User: The target is a bacterial DUF1667 domain-containing protein: MEDGNVIIKGEVCKRGKEYLKQEFLEPKRILTSTVVVEQSRSKRLPVRTRTGIPKREIFRAMDELSKVKVQPPIKIGDVIIPNFLGTGVDLLASDDIRD

The starting nanobody, numbered sequentially like the target, is: DVQLVESGGGLVQAGGSLRVSCAASGRSISSYNMGWFRQAPGKEREFVAAISSRDGRTYYADSVKGRFTISRDSAKNTVYLQMNSLKPEDTAVYYCAAGGPYITGGRMSERFAGYWGQGTQVTVSS

Predicted starting complex, target first:
Amino acid sequence: MEDGNVIIKGEVCKRGKEYLKQEFLEPKRILTSTVVVEQSRSKRLPVRTRTGIPKREIFRAMDELSKVKVQPPIKIGDVIIPNFLGTGVDLLASDDIRD
Amino acid sequence: DVQLVESGGGLVQAGGSLRVSCAASGRSISSYNMGWFRQAPGKEREFVAAISSRDGRTYYADSVKGRFTISRDSAKNTVYLQMNSLKPEDTAVYYCAAGGPYITGGRMSERFAGYWGQGTQVTVSS
Repeated sequence: MEDGNVIIKGEVCKRGKEYLKQEFLEPKRILTSTVVVEQSRSKRLPVRTRTGIPKREIFRAMDELSKVKVQPPIKIGDVIIPNFLGTGVDLLASDDIRD
Repeated sequence: DVQLVESGGGLVQAGGSLRVSCAASGRSISSYNMGWFRQAPGKEREFVAAISSRDGRTYYADSVKGRFTISRDSAKNTVYLQMNSLKPEDTAVYYCAAGGPYITGGRMSERFAGYWGQGTQVTVSS
């Protein structure tokens, strides 16, 4: 299998690897949660991901969000964290907090 | 997408000065907190400096206060780190990072920086 494996490692392995990645893609879910708000009467800001992130990331994402703190003013749609956790998906404010 | 490219690193004698630059493309840096981090061999990457997108305030690690200055030029979509009075312990790879518009505790969190450059080496000889 040396010659076939070498070619597979080159061109075909790369294509086969892409196919296998597609076959093992986990479902994606929009994450909704809250983050701490400092210097405001509102204590928590609702946040959501712009689009779905892999389901396998949800528990890690919730853990990381417990460490996030923001300050007003905040407008709905503001990007709180771009490219959240390397997912390629931004984390957004789901509500306004003026002060 | 934001792409960040650092430049301006090099070899400099202790006591000298050097300015590193971070050119951004894709989106305006005015929407992001911009920061510099550094990593010396065998050490964890550490916060150096940040400039807030909200009000332009600057923040520095204690080890560099009074010696380093972060600034930005929105027209050139570029962030700078002016490093004066350099010491051998400043030797590291310097990384530019872009994160959300919020800074907590006087520093930009590495954990939530969304975009990183490839780094530029700064070497300070004794």

All structures and binding effects here are computational predictions, not measurements.

Claim: the variant with leucine in place of the binder's Ile103 and the starting baseline are predicted to bind about equally. True or false?

Advisor: True, about equally. Either side chain at this CDR3 position only grazes the target's Gln71. The binder's Tyr32 gains a hydrogen bond to target Asp90 without evident benefit, and the baseline stays.

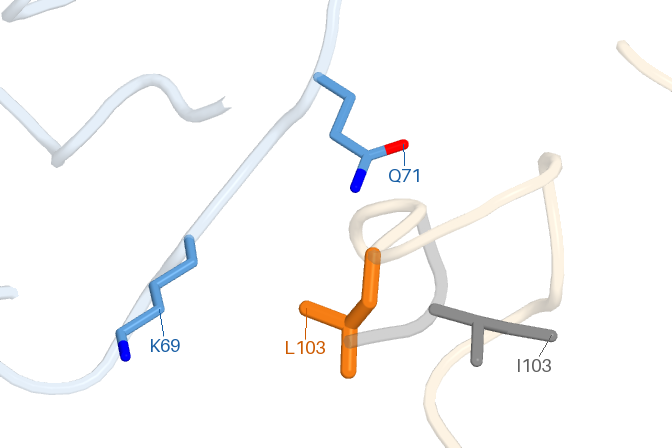
Leucine in place of Ile103 near target Lys69 and Gln71, with the old side chain gray, the new one orange and target residues blue. Dashes in these pictures mark polar contacts in a single prediction; the text goes by what most predictions agree on, which may be fewer bonds.

User: State whether leucine in place of Gly114 is favourable or unfavourable for predicted binding.

Advisor: Unfavourable. This CDR3 glycine hydrogen-bonds through its backbone to target Asn83, and with leucine the binder cannot be placed reliably. The site may need glycine's small size or backbone freedom, so glycine stays.

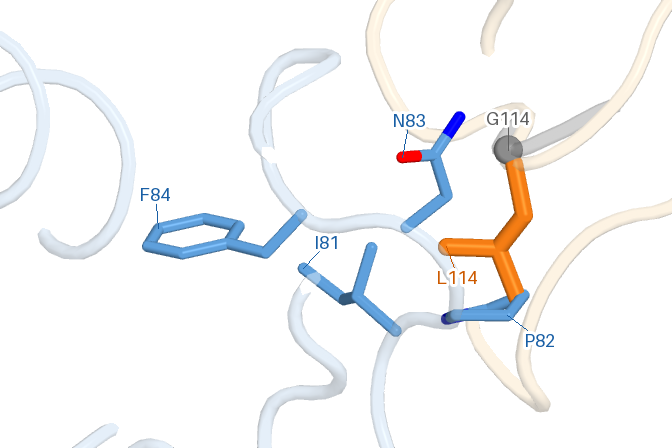
Leucine in place of Gly114, laid onto the baseline pose beside target Ile81, Pro82, Asn83 and Phe84.

User: Characterise the effect of valine in place of Thr104 together with tyrosine in place of Phe112.

Advisor: Neutral: predicted binding is essentially unaltered, and neither CDR3 mutation is kept. Valine rests against target Lys69, which threonine only brushes. Tyrosine retains phenylalanine's hydrophobic contacts with target Val68 and Ile81, trading contact with Glu64 for a hydrogen bond to the Lys69 backbone.

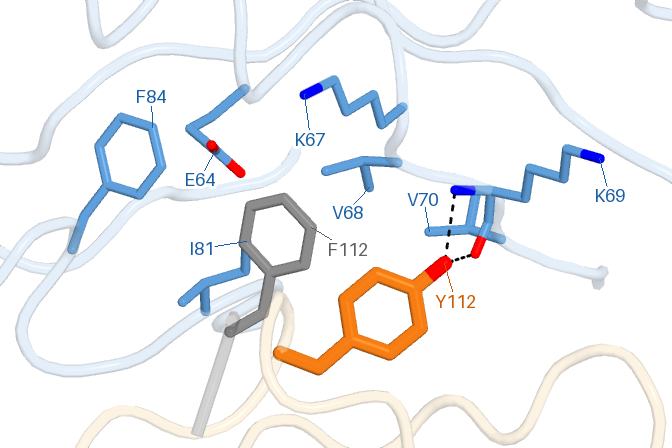
Tyrosine in place of Phe112, with target residues including Glu64, Val68, Lys69 and Ile81.

User: Does the variant with lysine in place of both Arg54 and Tyr102 weaken or strengthen the modelled association?

Advisor: It does neither, so the baseline stands. In CDR2, Lys54 preserves arginine's hydrogen bond to the target's Pro73 backbone. In CDR3, Lys102 gives up tyrosine's packing against target Val70, Ile74 and Ile80. New CDR1 contacts, Arg27 with target Arg50 and Tyr32 with target Asp90, may compensate, or the ring may contribute little.

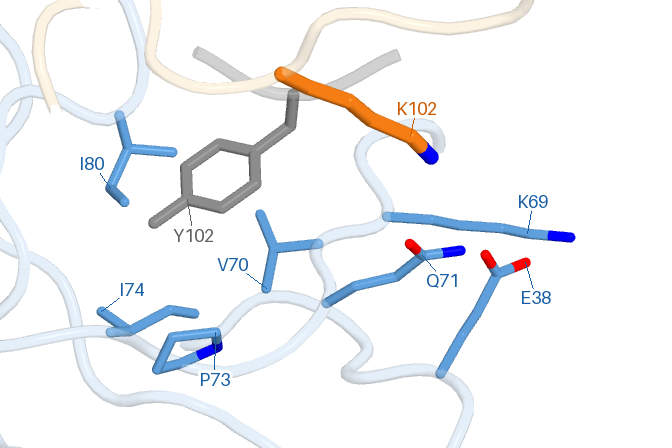
Lysine in place of Tyr102, with target residues including Lys69, Val70, Ile74 and Ile80.

User: Claim: the variant with isoleucine in place of Gly114 and the baseline are expected to bind about equally. True or false?

Advisor: False; the variant is predicted to bind worse and is dropped. No dependable pose emerges. A branched side chain may disturb the backbone shape that lets glycine bond to target Asn83.

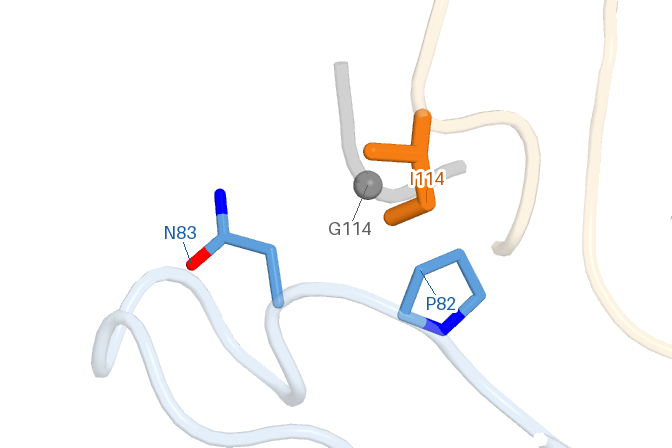
Isoleucine in place of Gly114 near target Pro82 and Asn83.

User: State whether isoleucine in place of Thr104 is favourable or unfavourable for computed binding.

Advisor: Unfavourable, so threonine stays. It only skims target Glu38 and Lys69, and the variant's placement is uncertain. The contacts do not explain the loss, especially as valine is tolerated here alongside Tyr112.

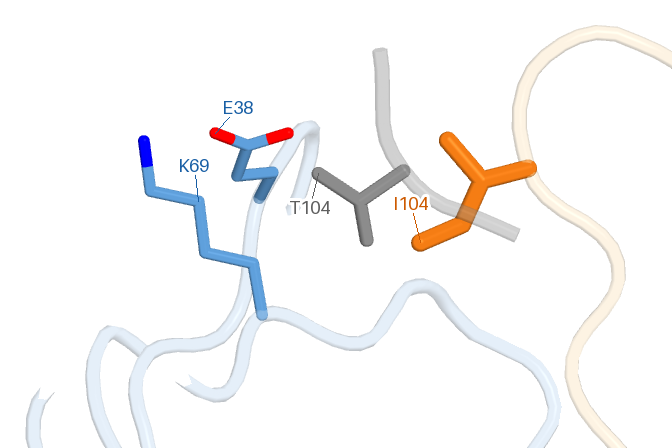
Isoleucine in place of Thr104 near target Glu38 and Lys69.

User: Characterise the effect of isoleucine in place of Gly100.

Advisor: Unfavourable: predicted binding suffers, and the mutation is discarded. This CDR3 glycine lies lightly against target Val79, Ile80 and Pro82. The variant has no trustworthy pose, perhaps because a bulky side chain cannot fit there, even beside hydrophobic neighbours.

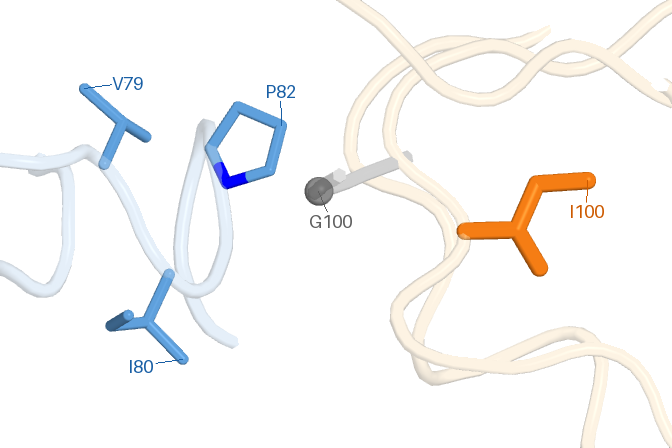
Isoleucine in place of Gly100, laid onto the baseline pose beside target Val79, Ile80 and Pro82.

User: Does glycine in place of Pro101 weaken or strengthen the predicted association?

Advisor: It strengthens it, and this variant becomes the baseline. Proline in CDR3 rests on target Ile80, whereas glycine makes backbone-to-backbone hydrogen bonds with Val79 and Ile80. Glycine has the amide hydrogen and flexibility that proline lacks, which probably permits this pairing. The binder's Arg27 also meets target Arg50, and its Tyr32 engages target Asp90.

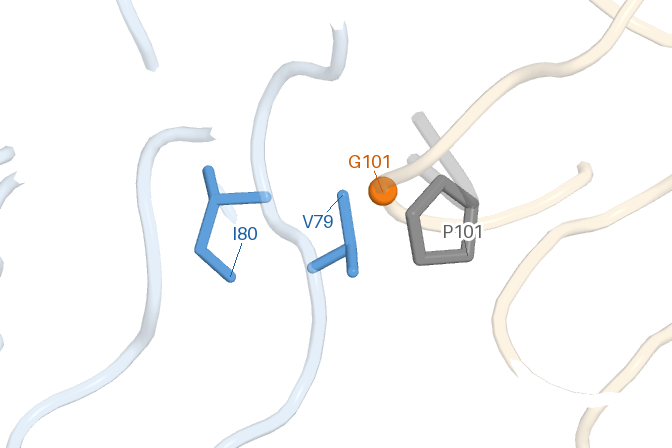
Glycine in place of Pro101 beside target Val79 and Ile80.

User: Claim: the variant with arginine in place of Phe112 and the new baseline are predicted to bind about equally. True or false?

Advisor: False; the variant is predicted to bind better and is carried forward. Phenylalanine's packing, now limited to target Ile81, gives way to a hydrogen bond from arginine to the target's Lys69 backbone. The binder's Tyr115 also bonds to the backbone of target Asn83. Together these may outweigh the lost ring contact.

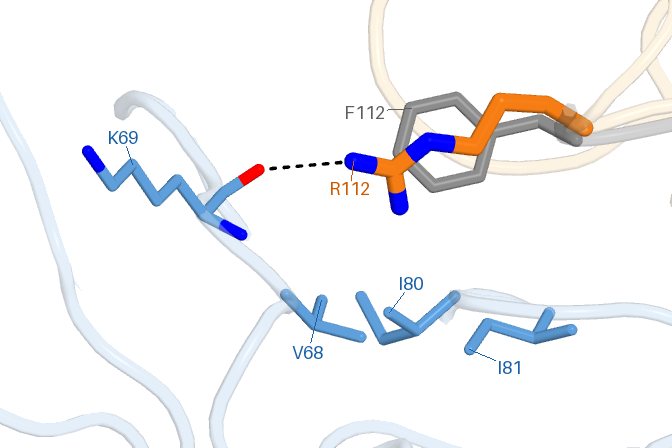
Arginine in place of Phe112 near target Val68, Lys69, Ile80 and Ile81.

User: State whether phenylalanine in place of Gly101, with isoleucine in place of Thr104, is favourable or unfavourable for modelled binding.

Advisor: Strongly unfavourable, and neither is kept. In the baseline, Gly101 pairs with target Val79 and Ile80 while Thr104 grazes target Gln71; the variant cannot be positioned with confidence. The ring may obstruct that pairing, but Ile104 alone is harmful in the starting design, so the blame cannot be apportioned.

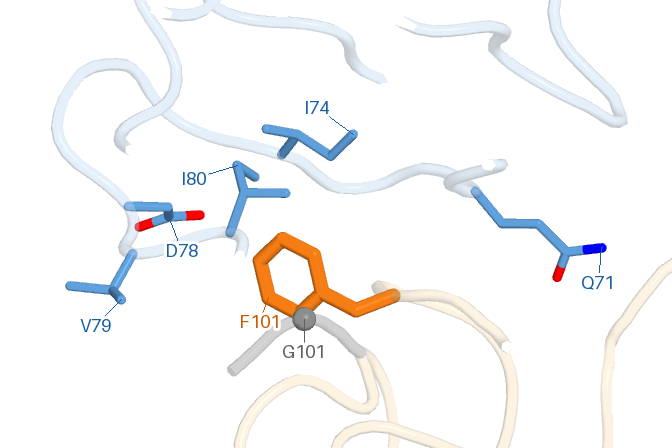
Phenylalanine in place of Gly101, with target residues including Ile74, Val79 and Ile80.

User: Characterise the effect of aspartate in place of Gly100.

Advisor: Unfavourable: computed binding suffers, so glycine remains. Aspartate presses against target Pro82, which glycine only brushes, but Gly101 loses its backbone bonds to target Val79 and Ile80, and Arg54 its packing against target Pro73. A side chain here seems to push the neighbouring backbone out of position.

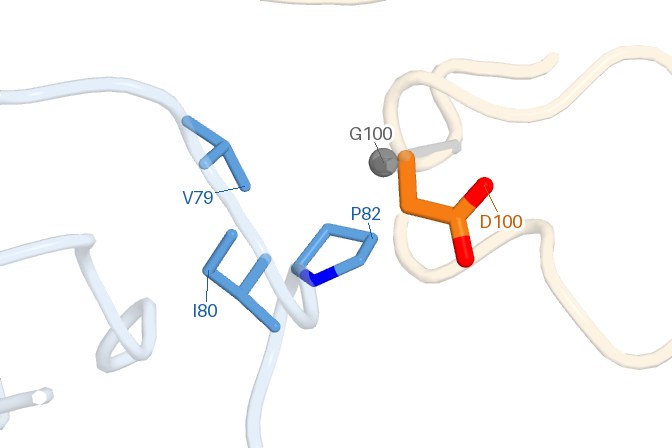
Aspartate in place of Gly100 beside target Val79, Ile80 and Pro82.

User: Does the variant with glutamine in place of both Tyr102 and Arg112 weaken or strengthen the predicted association?

Advisor: It strengthens it, and both mutations enter the baseline. Tyr102 has no consistent contact by this stage, and Gln102 only skims target Gln71, Pro72 and Pro73. Gln112 exchanges arginine's bond to target Lys69 for one to the Ile80 backbone, and lies against Val68 and Ile81.

The binder's Thr104 gains packing with target Gln71, and its Arg111 with target Lys67 and Val68, although some contacts go, including Gly101's bond to target Ile80. Closer packing may explain the gain, but neither mutation can be credited alone.

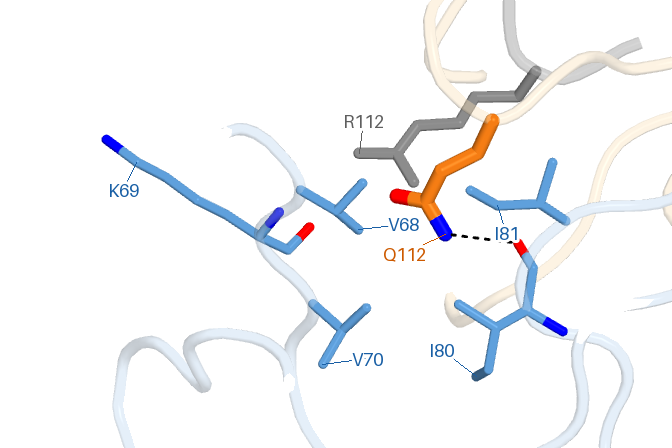
Glutamine in place of Arg112, with target residues including Val68, Lys69, Ile80 and Ile81.

User: Claim: the variant with proline in place of Arg111 and the baseline are expected to bind about equally. True or false?

Advisor: False; the variant is predicted to bind worse, so arginine stays. This CDR3 arginine forms a salt bridge with target Glu64 and lies along Lys67 and Val68, despite the lysine's like charge. Proline makes no lasting contact, and the binder's Thr104 and Gln112 lose contacts too. New hydrogen bonds from its Gly101 and Tyr115 apparently cannot compensate.

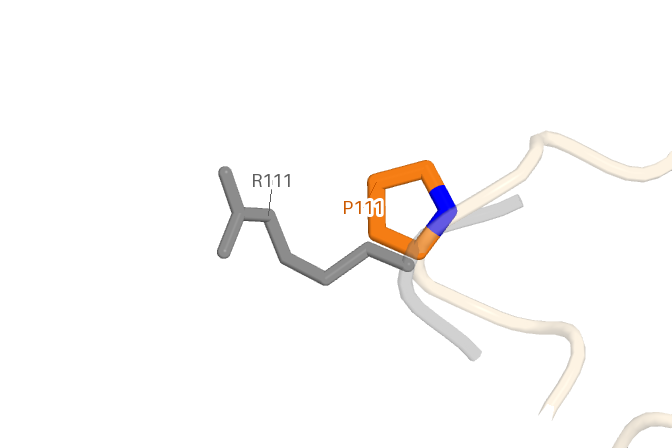
Proline in place of Arg111, with the old binder laid onto the new pose and no target residue close enough to draw.

User: State whether serine in place of Gly101 is favourable or unfavourable for predicted binding.

Advisor: Neither; it looks neutral, and glycine is retained. Serine keeps the backbone pairing with target Val79 and adds a side-chain hydrogen bond to that backbone. Changes elsewhere may cancel out: the binder's Gln102 engages target Val70 and Gln71, while its Arg54 loses the bond to target Pro73 and its Gln112 changes partners.

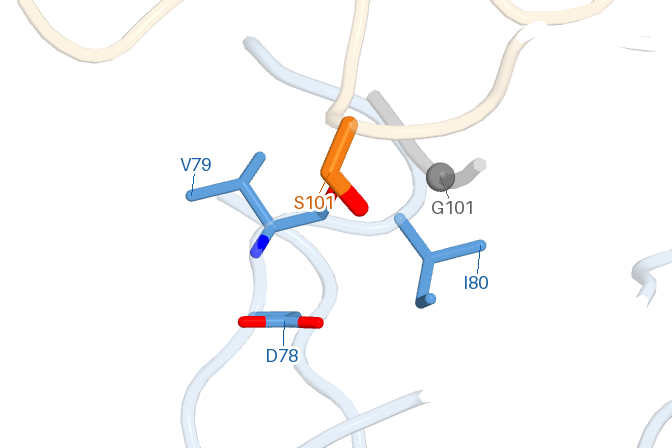
Serine in place of Gly101 beside target Asp78, Val79 and Ile80.

User: Characterise the effect of isoleucine in place of Gln112.

Advisor: Favourable: predicted binding improves, giving a new baseline. Isoleucine keeps only the contact with target Ile81, a good hydrophobic match, and gives up Val68 and the Ile80 hydrogen bond. The binder's Gln102 and Thr104 now settle against target Val70, and Gln102 bonds to the target's Gln71 backbone, while Tyr32 leaves target Val79 and Asp90. The benefit may partly reflect how the rest of CDR3 sits.

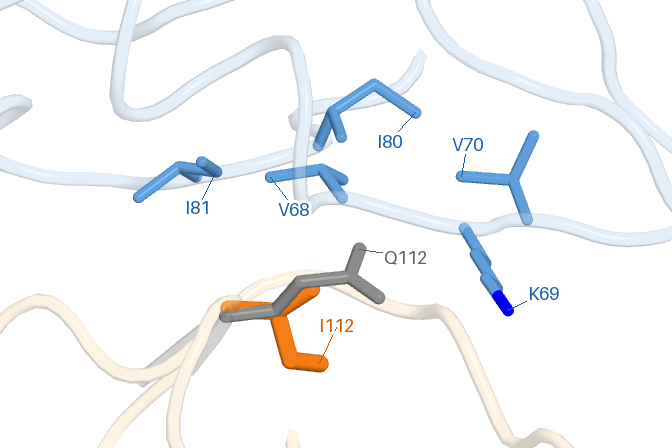
Isoleucine in place of Gln112, with target residues including Val68, Val70, Ile80 and Ile81.

User: Does asparagine in place of Gly114, with glutamine in place of Tyr115, weaken or strengthen the modelled association?

Advisor: It weakens it greatly, and both are rejected. Asn114 keeps the backbone bond to target Asn83 and adds packing against Ile81 and Pro82. Gln115, also in CDR3, touches and hydrogen-bonds to target Asn83 but lacks tyrosine's contact with Pro82. The pose shifts, and the binder's Gln102 and Thor104 lose their newly gained contacts. That displacement may be the cost, though either mutation could cause it.

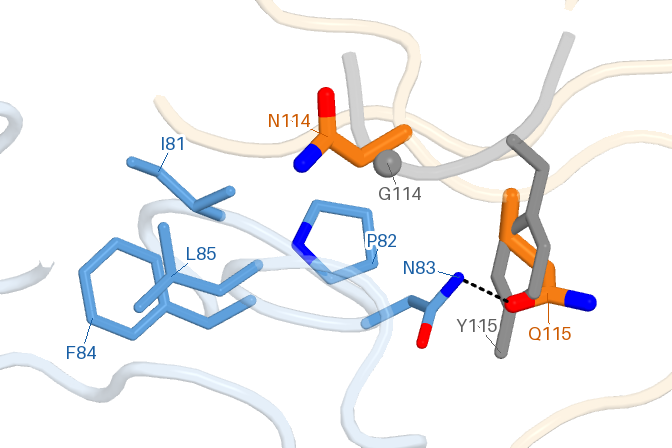
Asparagine in place of Gly114 and glutamine in place of Tyr115, beside target Ile81 through Leu85.

User: Claim: the variant with glutamate in place of Gly100 and the baseline are predicted to bind about equally. True or false?

Advisor: False; predicted binding is far worse, and the baseline holds. No reliable pose is found. As with isoleucine and aspartate, there is probably too little room where glycine approaches target Val79, Ile80 and Pro82.

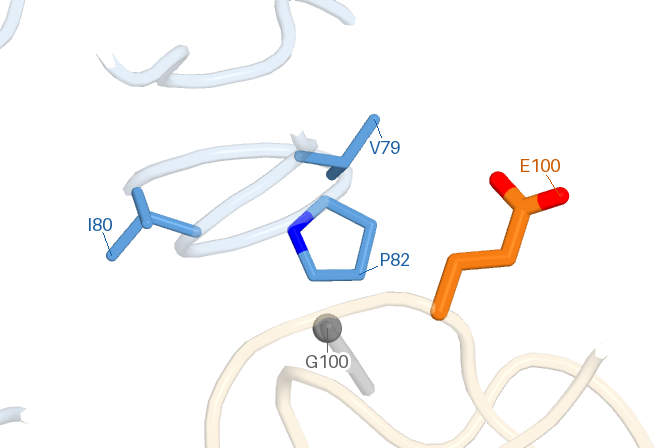
Glutamate in place of Gly100 near target Val79, Ile80 and Pro82.

User: State whether valine in place of Gly114 is favourable or unfavourable for computed binding.

Advisor: Strongly unfavourable, so it is not adopted. The pose is too uncertain to show whether the bond to target Asn83 survives. Valine branches close to the backbone and may forbid a conformation that glycine allows.

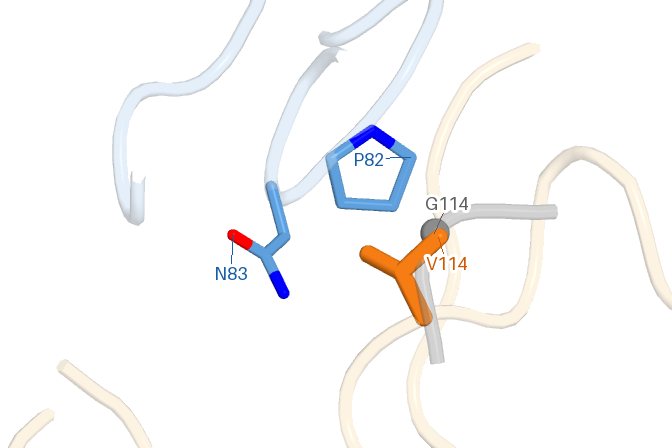
Valine in place of Gly114 near target Pro82 and Asn83.

User: Characterise the effect of threonine in place of Gly114.

Advisor: Very unfavourable: predicted binding suffers badly, with no convincing pose, so glycine and its bond to target Asn83 remain. Polar threonine fares like the similarly shaped valine, suggesting a problem of geometry more than polarity.

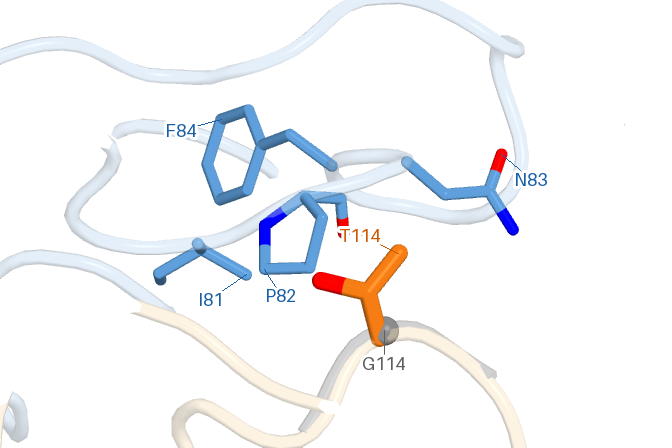
Threonine in place of Gly114, laid onto the baseline pose beside target Ile81, Pro82, Asn83 and Phe84.

User: Which design is best overall?

Advisor: The one with glycine in place of Pro101, glutamine in place of Tyr102 and isoleucine in place of Phe112, which is predicted to bind far better than the start, with a confidently modelled interface: DVQLVESGGGLVQAGGSLRVSCAASGRSISSYNMGWFRQAPGKEREFVAAISSRDGRTYYADSVKGRFTISRDSAKNTVYLQMNSLKPEDTAVYYCAAGGGQITGGRMSERIAGYWGQGTQVTVSS

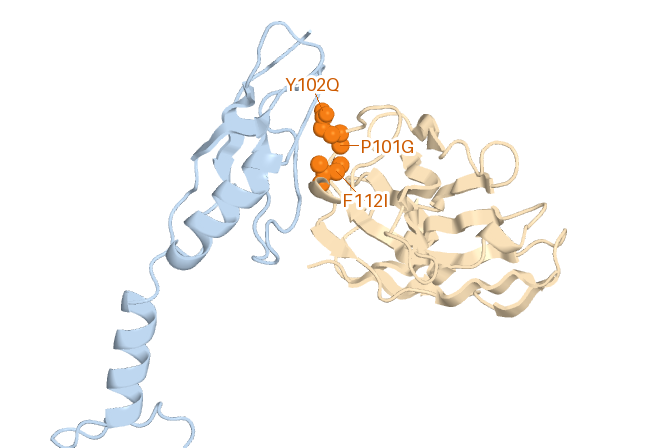
The whole final complex, with the target pale blue, the binder pale orange and side chains that differ from the start as orange spheres.

User: What does this target want from a binder?

Advisor: The predictions favour a CDR3 whose backbone lies close along the target from Val79 to Asn83. That means glycine at binder positions 100 and 114, and a small residue at 101, glycine or serine, to pair with the target's Val79 backbone.

Among the side chains, they favour isoleucine at 112 against target Ile81 and arginine at 111 for the salt bridge to target Glu64. In the best design, Gln102 and Thr104 cover target Val70 and Gln71, Tyr32 and Tyr115 rest on target Pro82, and Arg54 pairs with target Asp78, though their separate contributions are less certain.

The predictions argue against side chains at 100 or 114, proline at 101 or 111, isoleucine at 104 and probably a large ring at 101. Extra local contacts appear to help little when they displace the rest of the loop.